# Mutating a nanobody against a DUF2808 protein

Our target is a DUF2808 domain-containing protein from Cyanobacteriota.

Target sequence: MSRVSLLPMRRTLGWSIAACLLVTTVFAPSAAADTRKTFCHLNVKTPVLKKTQNSAKCQFSQFQGNAYVVMYPASRSPLEFQFPVAQQGLTYQRANYEEGVKFTTPFLTLKVFWADPGTDRKF

Starting nanobody, numbered sequentially rather than by an antibody scheme: QLQLVESGGGLVQAGGSMRLSCAASRNINNYAMGWHRQAPGKQRELVAKIGKGGTDYADSVKGRFTISRDNTKNTVYLQMNSLKVEDTAVYYCAALDLKTLQAYWGQGTQVTVSS

The predicted pose of the binder on its target:
């Protein structure tokens, strides 16, 4: 899996896409593209998380088909996940639902819900 | 960023043996390491994994394949014996960082078993 660093896209306005491409020596200034406050459930085949850490608030960002998830489990550091579009169908599978999106790798399944699912996780 | 480079693949006759190597760009002590394979038109499958809890193998390769690692060389090996045509695939080295849950993959090495 190739990691693409999250671009610290701040509140960027004013540049055309072409202008942003001309500044390719620096992380792109077009902001946190399409960032949403979401709710995550994570299932890891190797049991390295406490049960209280399997569900948490997360942020979902997407830029040019590349998806990024930052999950904030209780009592530990955040977990960062990158799902580059070039790797879809190779190192992970993505399934889109009205209620969210599911990412499946050989190591884990990450479900991202657009709204708090409570205890009713339909997918 | 952990980089993984596979080597040792190629053409081998059925019944033969081959050893794959996976060189890691840094220390692998905190990683679970494994080999996966993907035949054309099929899903990628786990072949073997090695971690602090020991080794594990897919049923289809038990008794024929052996995973091992040399932490001083940051290298993982897959010894493949009694190869079958069904073992033909691209073999990928994989690593899971047990602290961050980040997964890393090599680009793969082709293994072709001819009858």
């Amino acid at each position: 899996m190739s990691r693409v660093s999250l671009l610290p896209m701040r509140r960027t306005l004013g540049w055309s896409i072409a202008a942003c491409l001309l500044v390719t020596t620096v992380f792109a200034p077009s902001a946190a593209a399409d960032t949403r406050k979401t709710f995550c459930h994570l299932n890891v085949k190797t049991p390295v998380l406490k049960k209280t850490q399997n569900s948490a608030k997360c942020q979902f960002s997407q830029f040019q088909g590349n998806a990024y998830v930052v999950m904030y489990p209780a009592s530990r550091s955040p977990l960062e996940f990158q799902f580059p579009v070039a790797q879809q169908g190779l190192t992970y599978q993505r399934a889109n639902y009205e209620e969210g999106v599911k990412f499946t790798t050989p190591f884990l399944t990450l479900k991202v819900f657009w709204a708090d699912p409570g205890t009713d996780r339909k997918f | 960023q952990l980089q993984l480079v596979e080597s040792g693949g190629g053409l081998v006759q059925a019944g033969g043996s081959m050893r794959l190597s996976c060189a890691a760009s840094r220390n692998i002590n905190n990683y679970a390491m494994g080999w996966h394979r993907q035949a054309p038109g099929k899903q990628r499958e786990l072949v073997a994994k090695i971690g602090k809890g020991g080794t594990d193998y897919a049923d289809s390769v038990k008794g024929r394949f052996t995973i091992s690692r040399d932490n001083t060389k940051n290298t993982v090996y897959l010894q493949m014996n009694s190869l079958k045509v069904e073992d033909t695939a691209v073999y990928y080295c994989a690593a899971l960082d047990l602290k961050t849950l980040q997964a890393y993959w090599g680009q793969g090495t082709q293994v072709t078993v001819s009858s």

Every structure and binding outcome here comes from computation, not from experiment.

## CDR3 and its peripheral contacts

Let's begin with T to M at position 100 of the binder. Here's the takeaway: predicted binding deteriorates sharply. T100 only grazes target L79 and E80, yet with methionine the nanobody cannot be placed reliably. The start remains our parent sequence, the best design so far, on which we build.

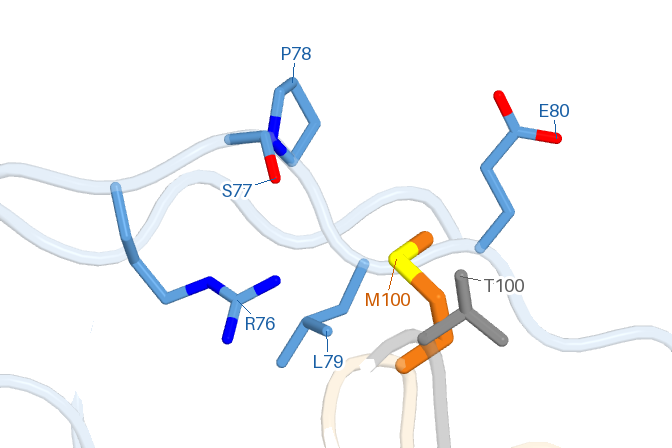
T (gray) to M (orange) at position 100, overlaid on the earlier pose, with target R76 through E80 in blue. Dashes in these pictures mark polar contacts in a single prediction; the text counts only contacts that most of the models share.

Next comes T to L at position 100. Benchmarked against the parent sequence, it ranks far lower for predicted binding. Again no dependable pose emerges. Threonine's light contacts explain neither result; perhaps its small, branched, polar side chain supports the loop's shape.

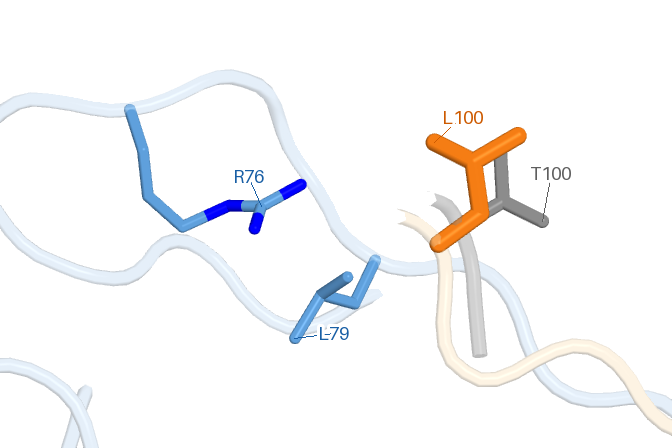
T to L at position 100, overlaid on the earlier pose near target R76 and L79.

Now take Y to L at position 104. Incorporating it is expected to reduce affinity greatly. Y104 merely brushes target R3, but leucine leaves the binding mode uncertain. The ring may have a structural role, and we keep it.

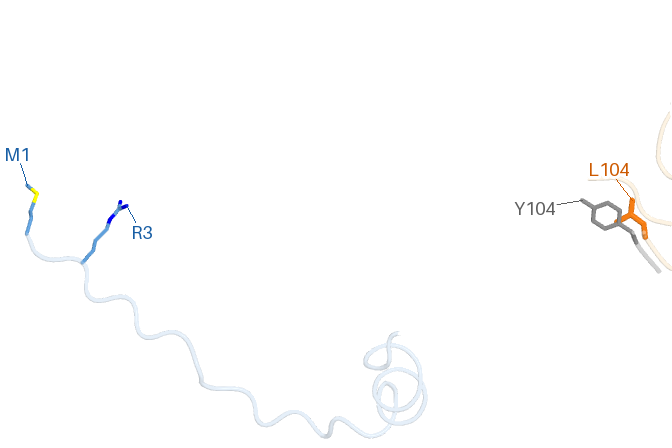
Y to L at position 104, beside target M1 and R3.

## CDR2 and target residues 45 to 48

This step is G to D at position 51. The variant is predicted to bind the target better than the parent sequence, so we carry it forward. Glycine has no stable contact, whereas aspartate hydrogen-bonds to target T46 and the V48 backbone and rests against P47 and V48. Its short carboxylate side chain plausibly suits these hydrogen-bond donors. The pose also shifts: binder A32 meets target T46, binder K49 reaches target P47 and the K45 backbone, and binder A103 leaves target F107.

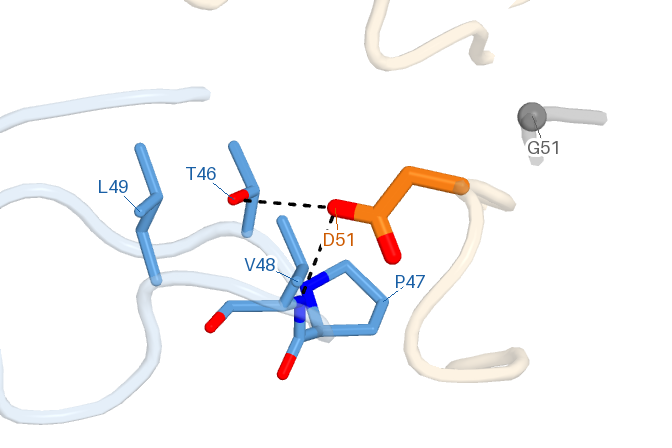
G to D at position 51, with target T46, P47, V48 and L49.

What about D to M at position 51? The modeling suggests much looser binding than the parent sequence's. No trustworthy pose remains. Methionine cannot reproduce the carboxylate's hydrogen bonds, which probably contributes, so D51 stays.

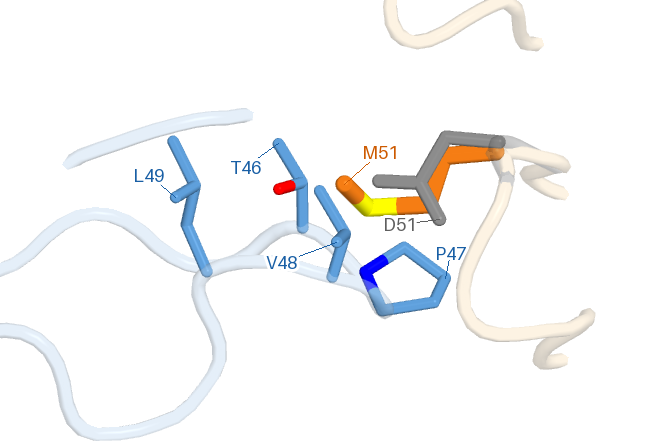
D to M at position 51, overlaid on the earlier pose near target T46 through L49.

## Around target F107 and the neighboring strands

We turn to A to Q at position 95, in CDR3. The takeaway is that computed binding deteriorates. Both side chains only skim target F107, while binder K49 loses its contact with target P47, so the cost may be indirect. We keep alanine.

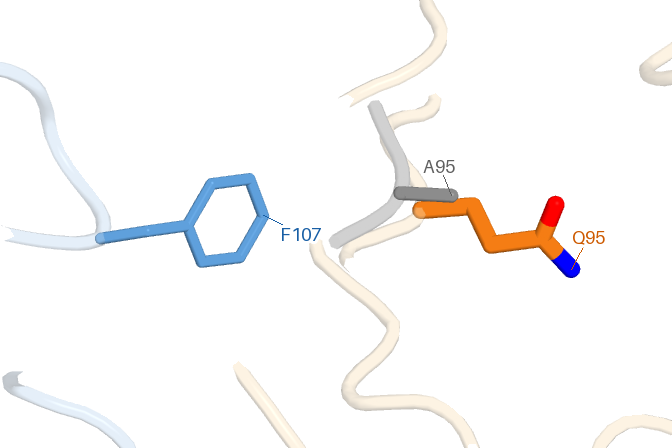
A to Q at position 95, near target F107.

Now we pair A to L at position 32 with G to S at position 53. Against the parent sequence, this variant ranks far lower for predicted binding and is dropped. In CDR1, A32 touches target T46 and F107; leucine retains only F107. S53 settles against target P47, which glycine only grazed, but binder K49 and D51 both lose P47, and K49 loses its hydrogen bond to the target's P106 backbone. Crowding is plausible, though we cannot blame either mutation alone.

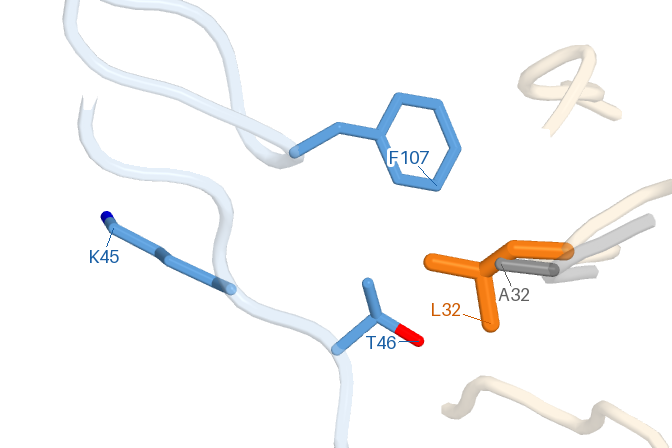
A to L at position 32, with target K45, T46 and F107.

The next step combines K to D at position 99 and L to W at position 101. Incorporating both is predicted to reduce affinity. Position 99 keeps its backbone hydrogen bond to target R76. Tryptophan keeps leucine's contacts with target V44 and L79, exchanging F81 for L42 and T52. Meanwhile, binder K49 and Q102 lose hydrogen bonds to the target backbone. The added bulk or the reversed charge may unsettle the fit, and we adopt neither.

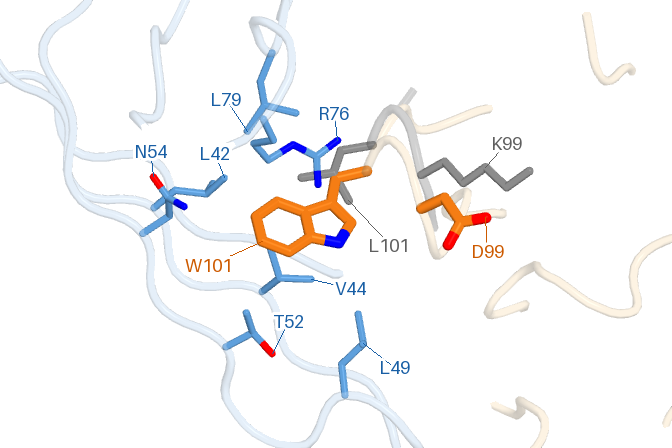
K to D at position 99 and L to W at position 101, with target L42, V44, T52, R76 and L79.

Consider T to I at position 55 together with A to V at position 94. This variant is a better predicted binder than the parent sequence, and both mutations go forward. Position 55 still just skirts target P47, and position 94 still lies against target F107, which binder K49 now touches too. Valine may fill the space beside that ring more fully, but this step doesn't separate the two mutations.

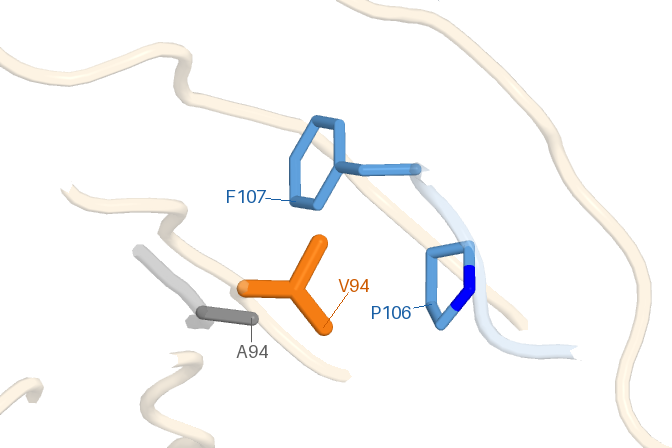
A to V at position 94, beside target P106 and F107.

Now for A to E at position 103. The modeled complex suggests that this tightens binding, and E103 joins the parent sequence. Alanine has no persistent contact here. Glutamate hydrogen-bonds to target T105 and the F107 backbone, nestles against both residues, and pairs backbone to backbone with target R3. Binder L96 also reaches target L108. Glutamate seems long enough to lay its methylene groups on this surface while its carboxylate finds donors.

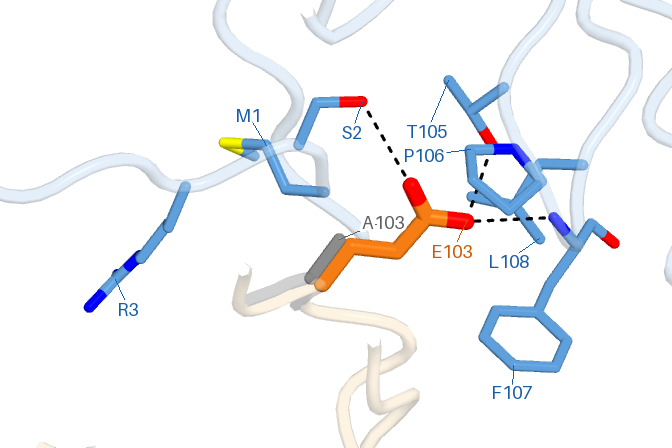
A to E at position 103, with target R3 and T105 through L108.

We revisit an earlier site with A to F at position 95. The takeaway: predicted binding holds roughly steady. Phenylalanine, like alanine, hardly reaches target F107, although binder L101 picks up target F81. Since this ring is tolerated, size alone is unlikely to explain the glutamine result. A95 stays.

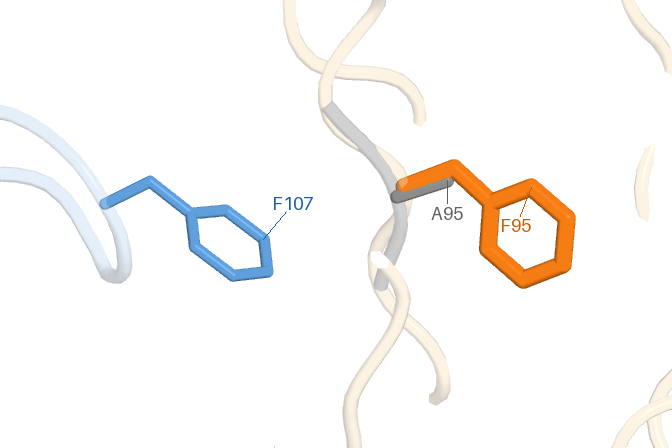
A to F at position 95, near target F107.

## Along target P47 and V48

Back in CDR2, we have D to T at position 56. Benchmarked against the parent sequence, it ranks about equally for computed binding. Aspartate lightly touches target T46 and P47, and threonine only P47. The charge appears to matter little at this margin, and the parent sequence stands.

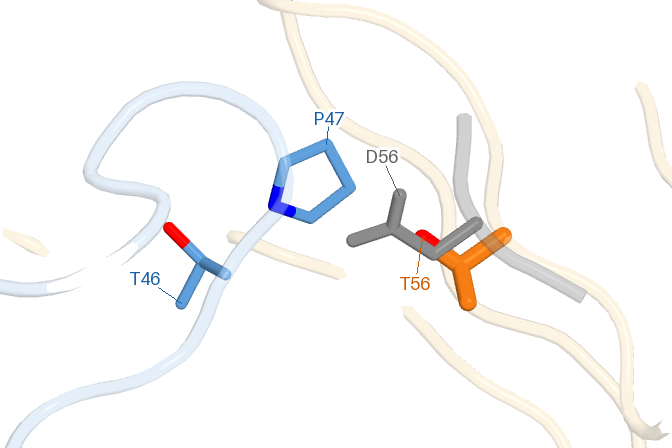
D to T at position 56, with target T46 and P47.

Nearby is G to M at position 54. Incorporating it is expected to leave affinity about the same. Glycine grazes target P47, whereas methionine leans on P47 and V48, and binder D51 gains packing against target T46. However, binder K49 and D51 lose hydrogen bonds to the target's K45 and V48 backbones, and binder K52 leaves V48. Gains and losses may cancel, and we retain glycine.

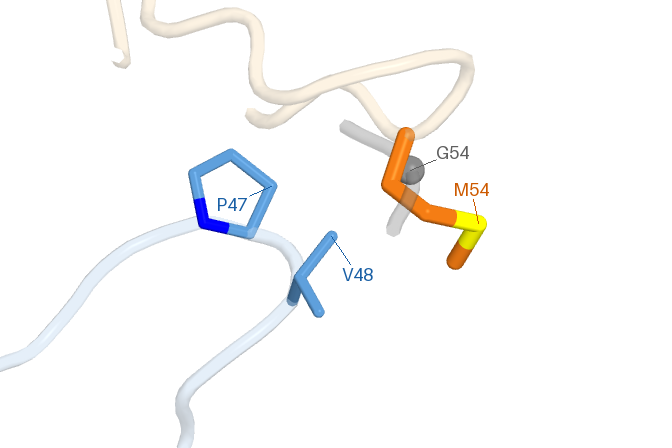
G to M at position 54, beside target P47 and V48.

This step couples D to E at position 51 with L to V at position 101. The variant is predicted to bind worse than the parent sequence, so we set it aside. Glutamate keeps the hydrogen bond to target T46 but loses aspartate's hold on P47 and V48. Valine keeps target L79 and swaps V44 for F81. Binder L98 gains target T46, while binder A32, K49 and K52 lose contacts along that stretch. Both mutations preserve chemical character, which suggests that length matters at one site or both.

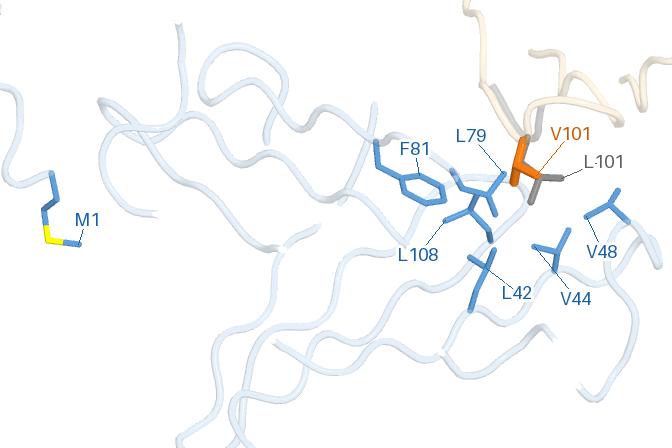
L to V at position 101, with target V44, L79 and F81.

Next is K to V at position 52. The modeling points to far looser binding than the parent sequence's. Lysine lies against target V48; with valine, no convincing arrangement emerges. A short, branched side chain may lack the reach or strain the loop, so K52 remains.

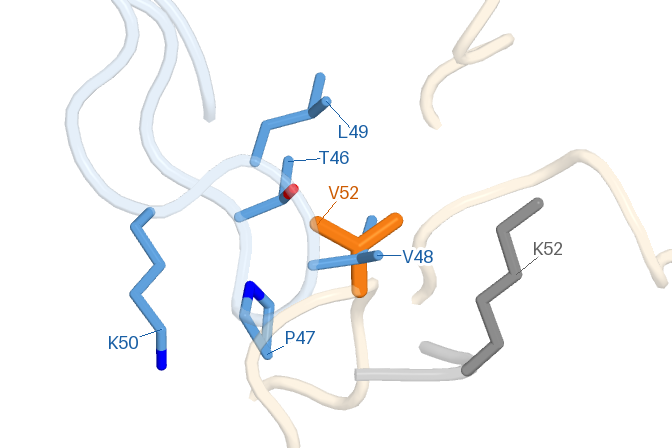
K to V at position 52, overlaid on the earlier pose near target T46 through K50.

## CDR3 beside target R3, V44 and L79

Take Q to R at position 102. Here the takeaway is that modeled binding holds about steady. Glutamine touches target R3 and hydrogen-bonds to both it and the E80 backbone, whereas arginine finds no lasting partner. The contacts don't explain why that loss costs so little. We keep Q102.

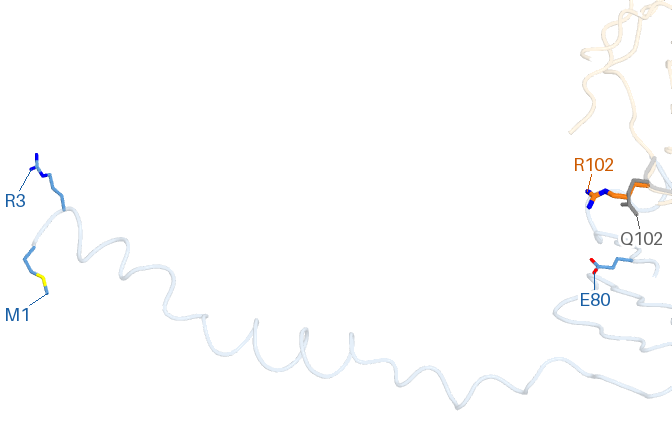
Q to R at position 102, with target M1, R3 and E80.

Next door comes L to G at position 101. Compared with the parent sequence, it ranks far lower for predicted binding. Leucine sits against target V44 and L79, and with glycine the pose becomes unreliable. Lost hydrophobic packing and a more flexible loop are both likely causes, so leucine stays.

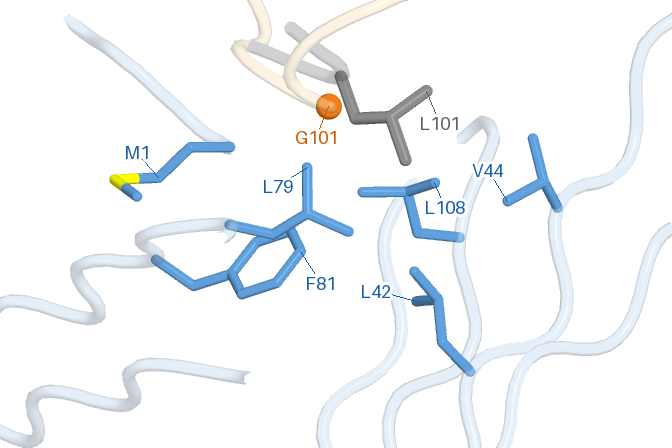
L to G at position 101, overlaid on the earlier pose near target V44, L79 and F81.

## The interface as a whole

The best design overall carries D51, I55, V94 and E103. It ranks far above the start for predicted binding, with a confidently modeled interface.

Final sequence: QLQLVESGGGLVQAGGSMRLSCAASRNINNYAMGWHRQAPGKQRELVAKIDKGGIDYADSVKGRFTISRDNTKNTVYLQMNSLKVEDTAVYYCVALDLKTLQEYWGQGTQVTVSS

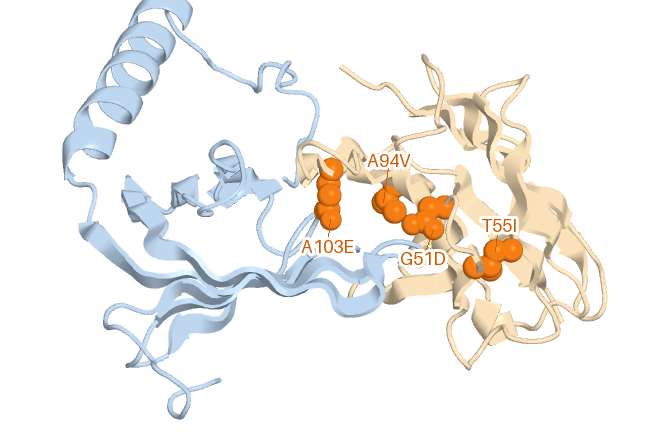
The final complex, with the target pale blue, the binder pale orange and side chains that differ from the start as orange spheres.

So what does this target want? The predictions favor acidic side chains that reach its threonines and backbone: binder D51 at target T46 and V48, and binder E103 at target T105 and F107. Each improves predicted binding as a single mutation.

They also favor moderately sized hydrophobic side chains, with binder L101 on target V44 and L79, and binder V94 and L96 around target F107, remembering that V94 is tested only alongside I55. In the final model, binder K49 and K52 support CDR2's hold, while framework residues H36 and W105 cover target P106.

On these predictions, avoid methionine at 51, valine at 52, glutamine at 95, methionine or leucine at 100, glycine at 101 and leucine at 104. Be wary of enlarging binder A32 and G53 together, and of resizing D51 or L101. Extra contacts need not improve predicted binding, and residues that scarcely touch the target, like binder T100, can still be hard to replace.